Substitutions in a minibinder against a bacterial DUF5675 domain-containing protein

The target was a bacterial DUF5675 domain-containing protein: MKLEVTRTNADDKSTLGTMTIEGHRQCFTLEDQFRKKKVKGQTRIPAGTYDVKLRTEGGFHKRYGKRFPDMHKGMLELQDVPGFKYILIHCGNDHEDTAGCILVGSSEYHDSERGYVLRSSADAYKRFYPKPTAVLESGGKVTIIITDIPGEVAVDDNQSPDKKAT

The starting design was a minibinder of 71 residues: QRYDFRNEDDILEFLREFRRRALREGEYEEASAFLRELSRDVRENYPGETRAAFLDVIELREGQFELLVEQ

Predicted starting complex, target first:
């Protein structure tokens, strides 16, 4: 099964995108900002193709087991992300709700202070989550392809040298 | 430690400033432990609908710092 996150808009706080499953639109996505040099907890992951597996340990797993008791089988975790560990797909609304993980939502808006903001995150999560999870539970393979906004990385230096101090 | 949050906007503003400081100082384990204590304080001292709303935002931040500790 192939998930695709297509990044569409970015600012100095967040990255907006869309998710498809097998080419079918599922939801909006939100990630952290782009940075040329990673700042821990404040940087989006590199574009690329990643395997997805279920993570069945840790605090997100326990909390989501209680939050979604009829659905939850584990957290969807991206594998082998360069420079990152434990990248999950989970609920959240803005860039302060992620440290590199991918957030999902049913609709979006832009705010001057928060950047891109998702609405109805839990509803979006409940709609998409069962599809890749059913494949993983059956022993199938799930991959996610993350695609950058065309030309963004070549011209987007939204984190000036003063953010790189220290 | 006891906190007096009157509404969701108060706790969100507190959590925003808390997160910014913790990320700047690299205090991930300390931040995770503090947010776990804050969750306990909210369970004990805030009723019903307010408790649920506050726990949702605190637990998301707690989870975030837990993952950062492991990186």
């Amino acid at each position: 099964m192939k998930l695709e996150v297509t990044r569409t808009n970015a600012d100095d706080k967040s990255t907006l995108g869309t998710m498809t499953i097998e080419g079918h639109r599922q939801c909006f996505t939100l990630e952290d900002q782009f940075r040329k040099k990673k700042v821990k907890g404040q940087t989006r992951i590199p574009a690329g193709t990643y395997d997805v597996k279920l993570r069945t340990e840790g605090g997100f797993h326990k909390r989501y087991g209680k939050r979604f008791p009829d659905m939850h089988k584990g957290m969807l975790e991206l594998q082998d992300v360069p420079g990152f560990k434990y990248i999950l797909i989970h609920c959240g609304n803005d860039h302060e709700d992620t440290a590199g993980c991918i957030l999902v939502g049913s609709s979006e808006y832009h705010d001057s202070e928060r950047g891109y903001v998702l609405r109805s995150s839990a509803d979006a999560y409940k709609r998409f989550y069962p599809k890749p999870t059913a494949v993983l539970e059956s022993g199938g393979k799930v991959t996610i392809i993350i695609t950058d906004i065309p030309g963004e990385v070549a011209v987007d230096d939204n984190q000036s040298p003063d953010k790189k101090a220290t | 430690q006891r906190y007096d949050f009157r509404n969701e906007d108060d706790i969100l503003e507190f959590l925003r400033e808390f997160r910014r400081r913790a990320l700047r100082e690299g205090e991930y384990e300390e931040a995770s432990a503090f947010l776990r204590e804050l969750s306990r304080d909210v369970r004990e001292n805030y009723p019903g609908e307010t408790r649920a709303a506050f726990l949702d935002v605190i637990e998301l931040r707690e989870g975030q710092f837990e993952l950062l500790v492991e990186q």

The site on the target included an acidic helical stretch at E96 and D97, a loop carrying K38, K40, G41 and Q42, and a helix carrying G59, F60 and R63. Target F60, Y86, L88 and A99 offered nonpolar surface. The starting binder met this site mainly through its first and third helices.

All structures and effects on binding described here were computed, and none was measured in an experiment. Each round applied one or more substitutions to the working design, meaning the best design up to that point, and was judged against it.

Round 1. The R16L mutant was classed as affinity-reducing in the prediction. In the binder's first helix, R16 had rested against target E96 and formed a salt bridge with it. Leucine has no charge to offer a carboxylate, so losing that pairing was a plausible cause, although the variant could not be placed reliably on the target.

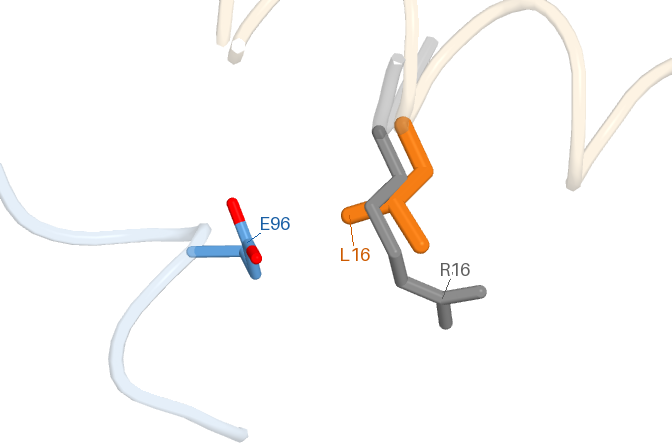
R16L beside target E96, with the old side chain in gray, the new one in orange and the target in blue. Each close-up shows one of several predicted models, with close polar atoms joined by dashes; the text follows the consensus of the predictions, so the two can differ.

Round 2. Predicted binding strength for the E70L variant was higher than for the working design. Near the end of the binder's third helix, E70 had lain against target Y86, and leucine did the same, while binder L68 lost its contact with target G41. A nonpolar side chain probably suited the aromatic ring better than a carboxylate, which is costly to shield from water. E70L was carried forward.

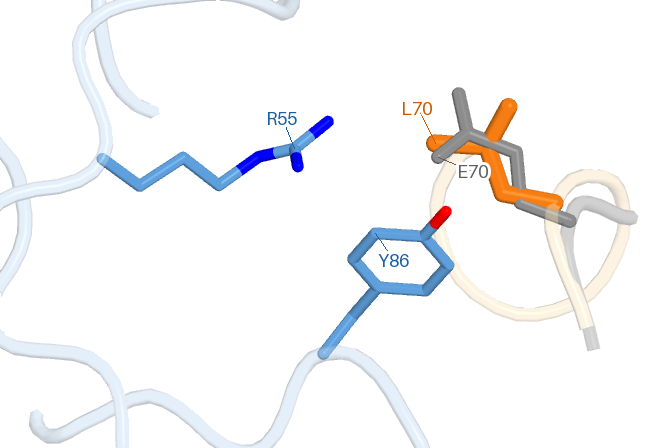
E70L with target R55 and Y86.

Round 3. The computed effect of Q64E was unfavorable for binding. Binder Q64, in the third helix, had hydrogen-bonded to the backbone of target E96 and touched A99. Glutamate instead hydrogen-bonded to target H90 and the A99 backbone, and also lay against T98 and C101. These new contacts may not have repaid the cost of burying a negative charge near an acidic patch, or of losing glutamine's ability to donate a hydrogen bond.

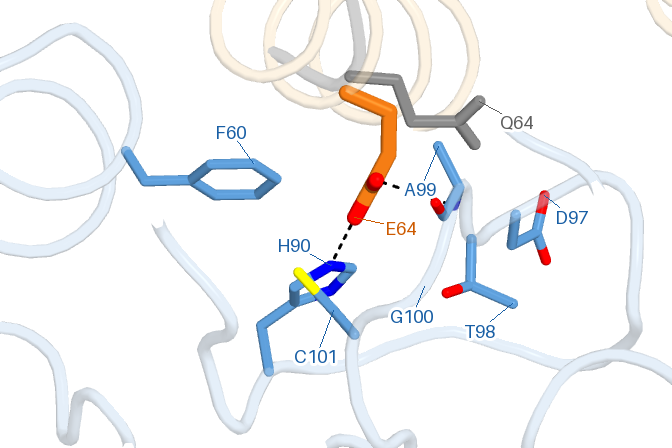
Q64E among target F60, H90, D97, T98, A99 and C101.

Round 4. With R16A and R19S together, the modelled grip on the target was far looser than before. Both first-helix arginines had lain against target E96, with R16 forming a salt bridge and R19 hydrogen-bonding to the target backbone at G41, E96 and T98. Alanine only grazed E96, and serine made no lasting contact. Removing binder R16 from the neighborhood of the like-charged target R114 evidently did not compensate. The short side chains probably lacked the necessary reach, though the loss could not be divided between them.

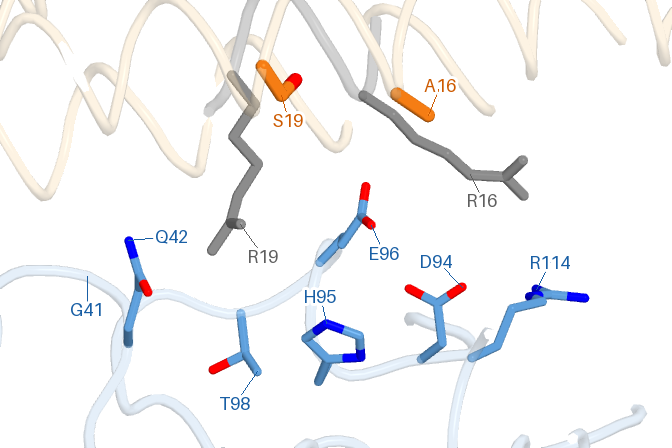
R16A and R19S with target G41, Q42, E96, T98 and R114.

Round 5. Swapped into the working design, E13R and Q71E were predicted to impair binding. Position 13, in the binder's first helix, had no persistent target contact with either side chain. At the binder's C terminus, Q71 had touched target K85 and hydrogen-bonded to its backbone, whereas glutamate formed a salt bridge with target K38 and leaned on K40. That exchange looked chemically reasonable, so the contacts did not explain the decline.

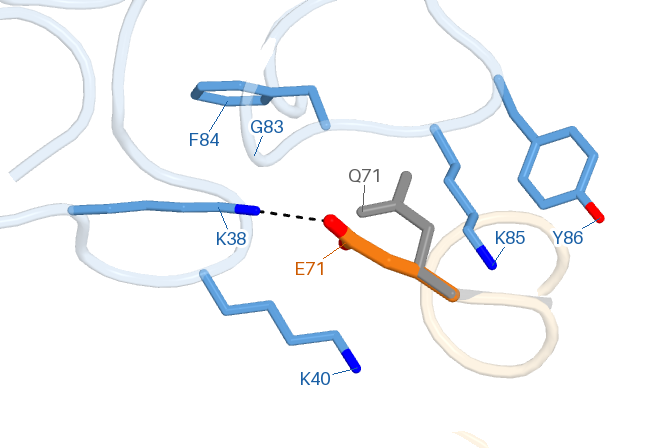
Q71E with target K38, K40, K85 and Y86.

Round 6. The mutant carrying L23I and E66D was predicted to be strongly affinity-reducing. Isoleucine preserved the first helix's contact with target Q42. In the third helix, E66 had formed a salt bridge with target R63, but the shorter aspartate only brushed target G59. Binder R61 also lost its hold on target E96, and binder Q64 its contact with target A99. Two conservative substitutions thus appeared to disturb the interface well beyond their own positions.

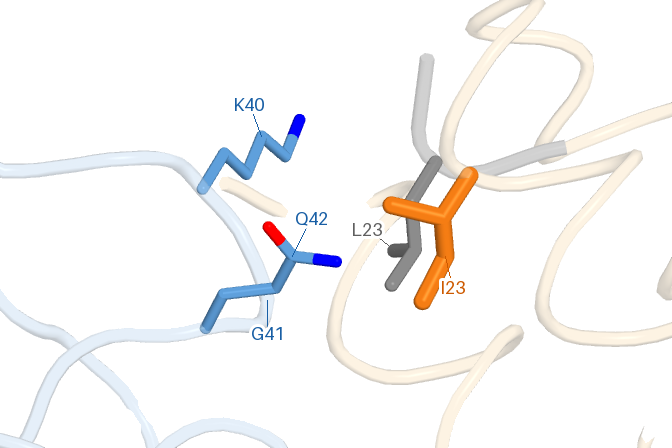
L23I with target K40, G41 and Q42.

Round 7. Computed binding strength for the variant with L60H and Q64M was far lower than for the working design. In the third helix, histidine kept leucine's contact with target D97, hydrogen-bonded to its backbone and reached target F60. Methionine lay along target E96, D97 and T98 but lacked glutamine's bond to the E96 backbone. Binder R19 and R61 also lost hydrogen bonds to the target backbone, suggesting that the pair had unsettled a polar network worth more than the added packing.

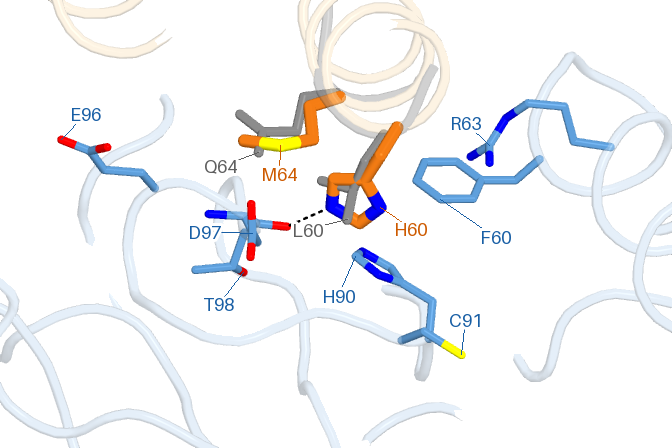
L60H and Q64M with target F60, H90, E96, D97 and T98.

Round 8. For R20K with L23T, the predicted effect was highly unfavorable for binding. In the first helix, R20 had formed a salt bridge with target E96, and L23 had rested on target Q42. Lysine keeps the charge but lacks arginine's broad hydrogen-bonding group, while threonine is smaller than leucine and less suited to a helix. Either could have mattered, but no dependable bound arrangement emerged to show how.

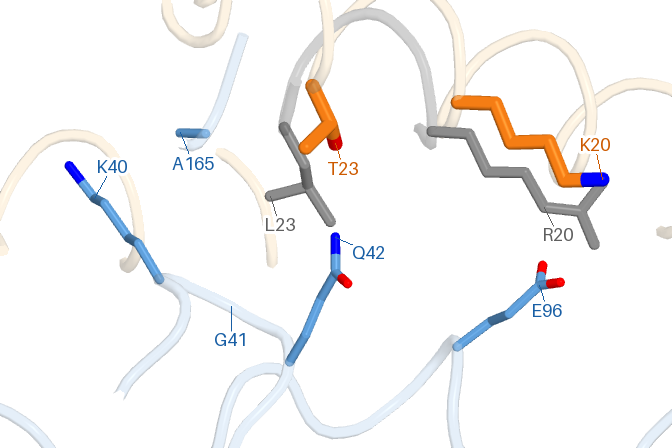
R20K and L23T with target K40, G41, Q42 and E96.

Round 9. The Y28E variant's predicted grip on the target was looser than before. Y28, in the binder's second helix, had lain against target K40. Glutamate still touched that lysine but formed no salt bridge with it. The aromatic ring probably made a better surface for lysine's long hydrocarbon stem, a reminder that placing opposite charges near each other does not ensure that they pair.

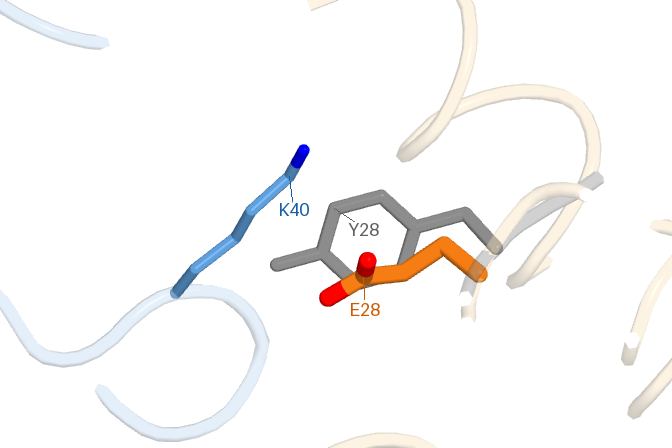
Y28E beside target K40.

Round 10. Introduced into the working design, G63L and Q71E boosted predicted binding. Binder G63, in the third helix, had scarcely reached target F60 and R63, whereas leucine settled against both and against target G59. Binder E71 again traded target K85 for K38 and K40. Elsewhere, binder D56 and E59 gained salt bridges to target R63 while binder E62 lost its own, and binder R61 let go of target E96. Because Q71E had been part of a losing pair in round 5, filling the space at position 63 seemed the likelier source of the gain, but neither substitution was tested alone. Both were carried forward.

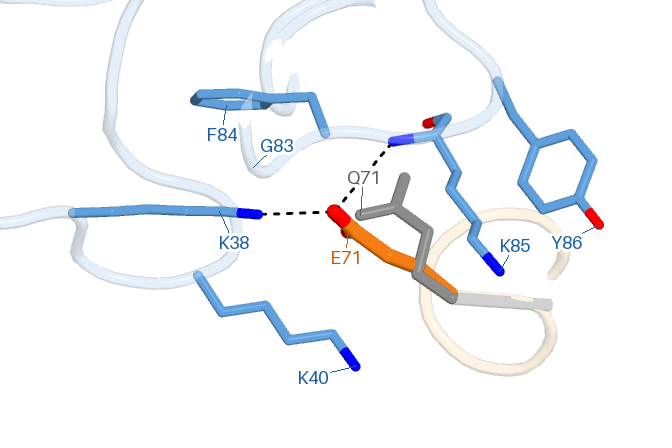
Q71E with target K38, K40, K85 and Y86.

Round 11. The E59S mutant was classed as roughly affinity-neutral in the prediction. Binder E59, in the third helix, had lain against target R63 and formed a salt bridge with it, and serine offered a hydrogen bond to the same arginine. That bond may have sufficed because other acidic binder residues lay nearby. The working design kept E59.

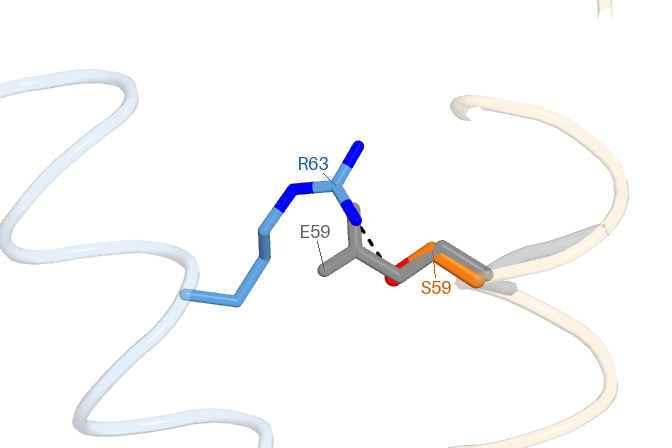
E59S beside target R63.

Round 12. When Q64E was tried on the updated working design, modelled binding strength came out lower. Glutamate again hydrogen-bonded to target H90 and the A99 backbone, this time also touching target F60, D97 and T98, and again gave up the bond to the E96 backbone. A similar result in two backgrounds strengthened the inference that this spot preferred a neutral amide to a carboxylate.

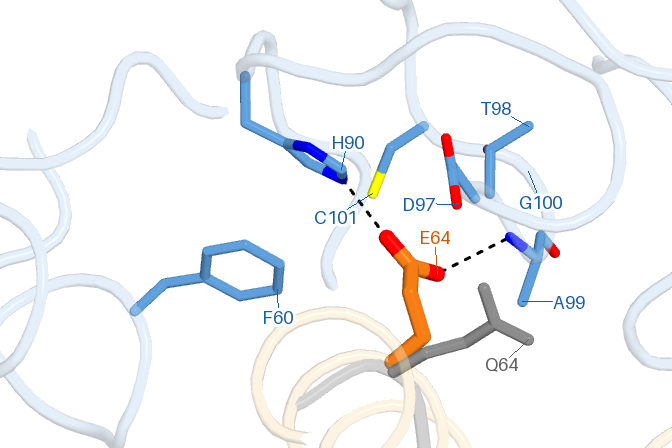
Q64E with target F60, H90, D97, T98 and A99.

Round 13. The computed effect of L63D with Q64E was unfavorable for binding. Aspartate kept leucine's contacts with target G59, F60 and R63 and added a salt bridge to that arginine. Binder E64 touched target A99 but had no bond to the target backbone. Since Q64E alone had already been unfavorable in this background, it could have accounted for the decline, leaving the value of L63D unresolved.

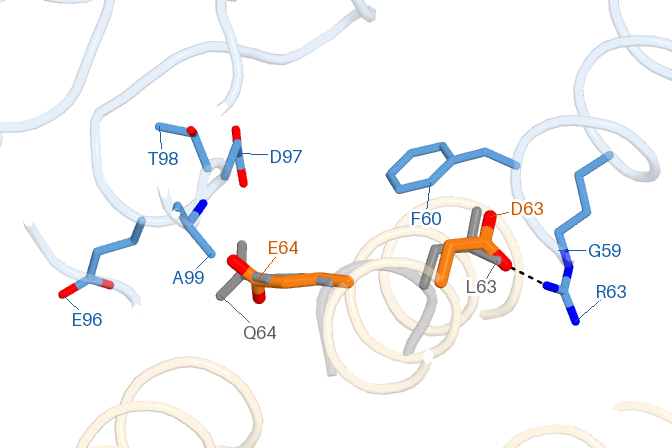
L63D and Q64E with target G59, F60, R63, E96 and A99.

Round 14. With L23P and L67F, the expected grip on the target was far looser than before. Binder L23 had touched target Q42, and L67, in the third helix, had nestled among target F60, Y86 and L88. The variant had no trustworthy placement, so any explanation rested on general chemistry. Proline could have disrupted the first helix, and phenylalanine could have been too bulky for the space that leucine filled.

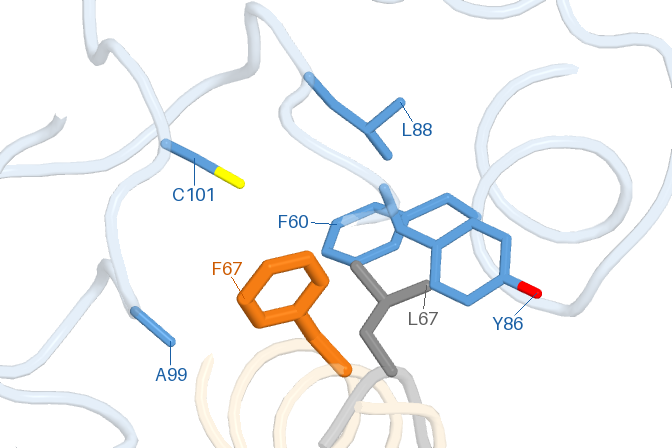
L67F with target F60, Y86, L88, A99 and C101.

Round 15. Swapped into the working design, R19Y and E71W were predicted to impair binding severely. Binder R19 had tied together the target backbone at G41, E96 and T98, while binder E71 had paired with target K38. Tyrosine cannot reproduce arginine's spread of hydrogen-bond donors, and tryptophan has no charge to offer a lysine. Both were plausible costs, but the modelled complex was too uncertain to reveal new contacts.

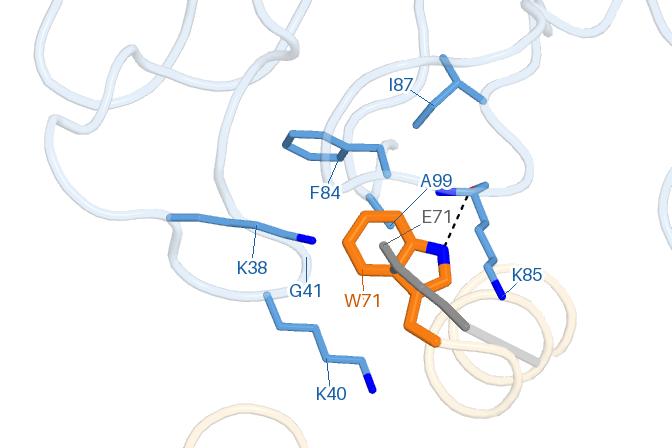
E71W with target K38, K40, F84 and K85.

Round 16. The mutant carrying E17R and L63D was predicted to be affinity-enhancing. Position 17, in the first helix, made no stable target contact before or after. Binder D63 kept the packing against target G59, F60 and R63 and added a salt bridge to the arginine, which also gained binder E62 as a partner and lost binder D56. Binder E66 came to rest on target G58. The charge pairing offered a plausible explanation, perhaps masked by Q64E in round 13, although an indirect contribution from E17R could not be excluded. Both substitutions were carried forward.

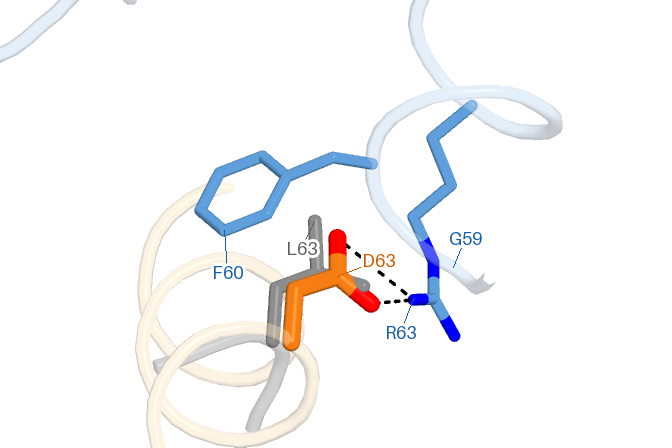
L63D with target G59, F60 and R63.

Round 17. Predicted binding strength for the variant with E62A and E71I was lower than for the working design. Alanine removed the third-helix salt bridge from binder E62 to target R63. Isoleucine lay against target K40, K85 and Y86 but gave up the salt bridge to K38 and a hydrogen bond to the K85 backbone. Binder E59 also lost its salt bridge to target R63. The added nonpolar contact apparently did not make up for the lost charge pairs.

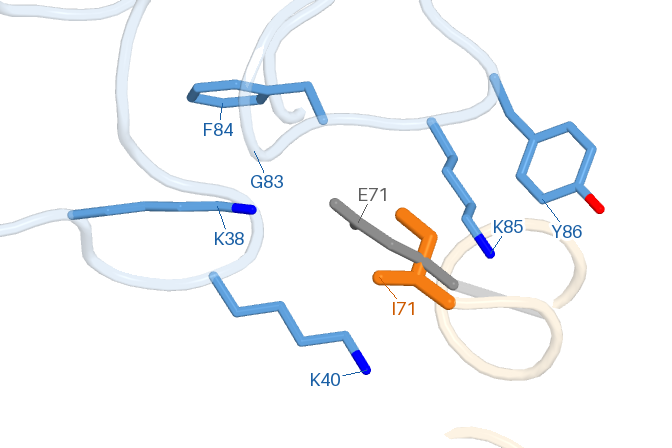
E71I with target K38, K40, K85 and Y86.

Round 18. For R16H with L68F, the computed effect was highly unfavorable for binding. Binder R16 had rested on target E96. L68, in the third helix, had touched target K40 and A99 and hydrogen-bonded to K40 through its own backbone. Histidine is shorter than arginine and mostly uncharged, and phenylalanine may have crowded the target loop, but without a reliable placement neither idea could be checked.

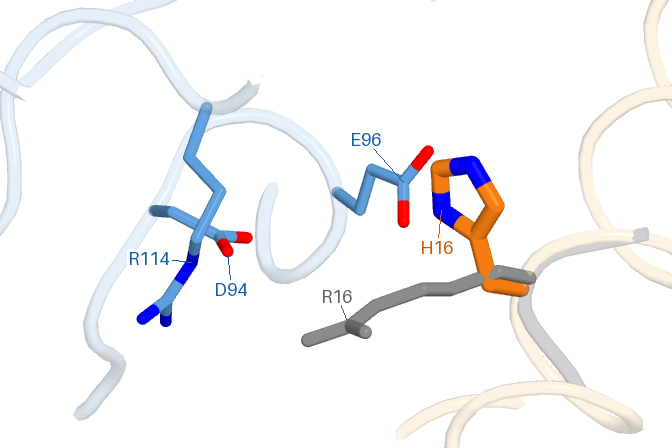
R16H, laid onto the earlier design's pose, with target D94, E96 and R114.

Round 19. With R20N and E66M, the modelled grip on the target was far looser than before. Binder R20 had formed a salt bridge with target E96, while binder E66 had touched target G58 and hydrogen-bonded to the backbone of target G59. Neither replacement kept a consistent contact. Losing polar attachments on both the first and third helices probably outweighed a new contact between binder Q64 and target F60.

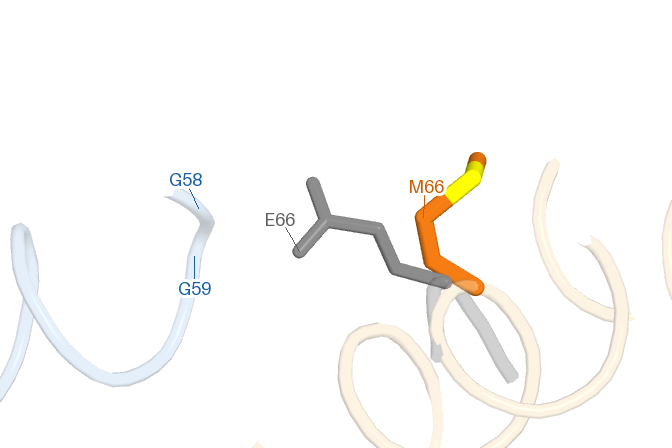
E66M with target G58 and G59.

The best design overall was the one from round 16: QRYDFRNEDDILEFLRRFRRRALREGEYEEASAFLRELSRDVRENYPGETRAAFLDVIELREDQFELLVLE

It differed from the start by E17R, G63D, E70L and Q71E, with position 63 having passed through leucine. Its predicted binding was far better than that of the starting design, and its interface was modelled with confidence.

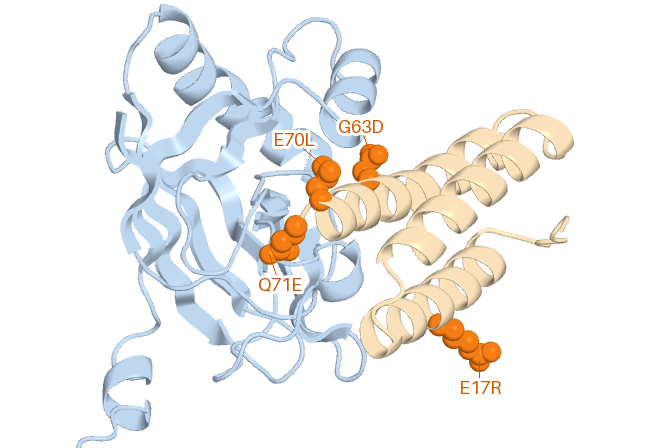
The whole final complex, with the target in pale blue, the binder in pale orange and the side chains that differ from the start as orange spheres.

Taken together, the predictions favored a binder that matched each part of the site with its own chemistry. Facing target E96 and D97, the best design kept arginines at binder positions 16, 19, 20 and 61, with R19 bonding to the target backbone, and a neutral glutamine at 64. Around target R63 and the nearby backbone, the predictions favored acidic side chains at binder positions 62, 63 and 66, while position 59 tolerated serine. Glutamate at binder position 71 complemented target K38 and K40, although its contribution was never isolated.

For packing, the predictions favored leucine at binder position 70 against target Y86 and tyrosine at 28 against target K40, each supported by a single substitution. Support for the binder's leucines at 23, 60, 67 and 68 came only from paired substitutions and was less certain. The changes they argued against were glutamate at binder position 64 or 28, replacement of the first-helix arginines facing target E96, and, more tentatively, proline at 23 or bulky aromatic rings at 67 and 68.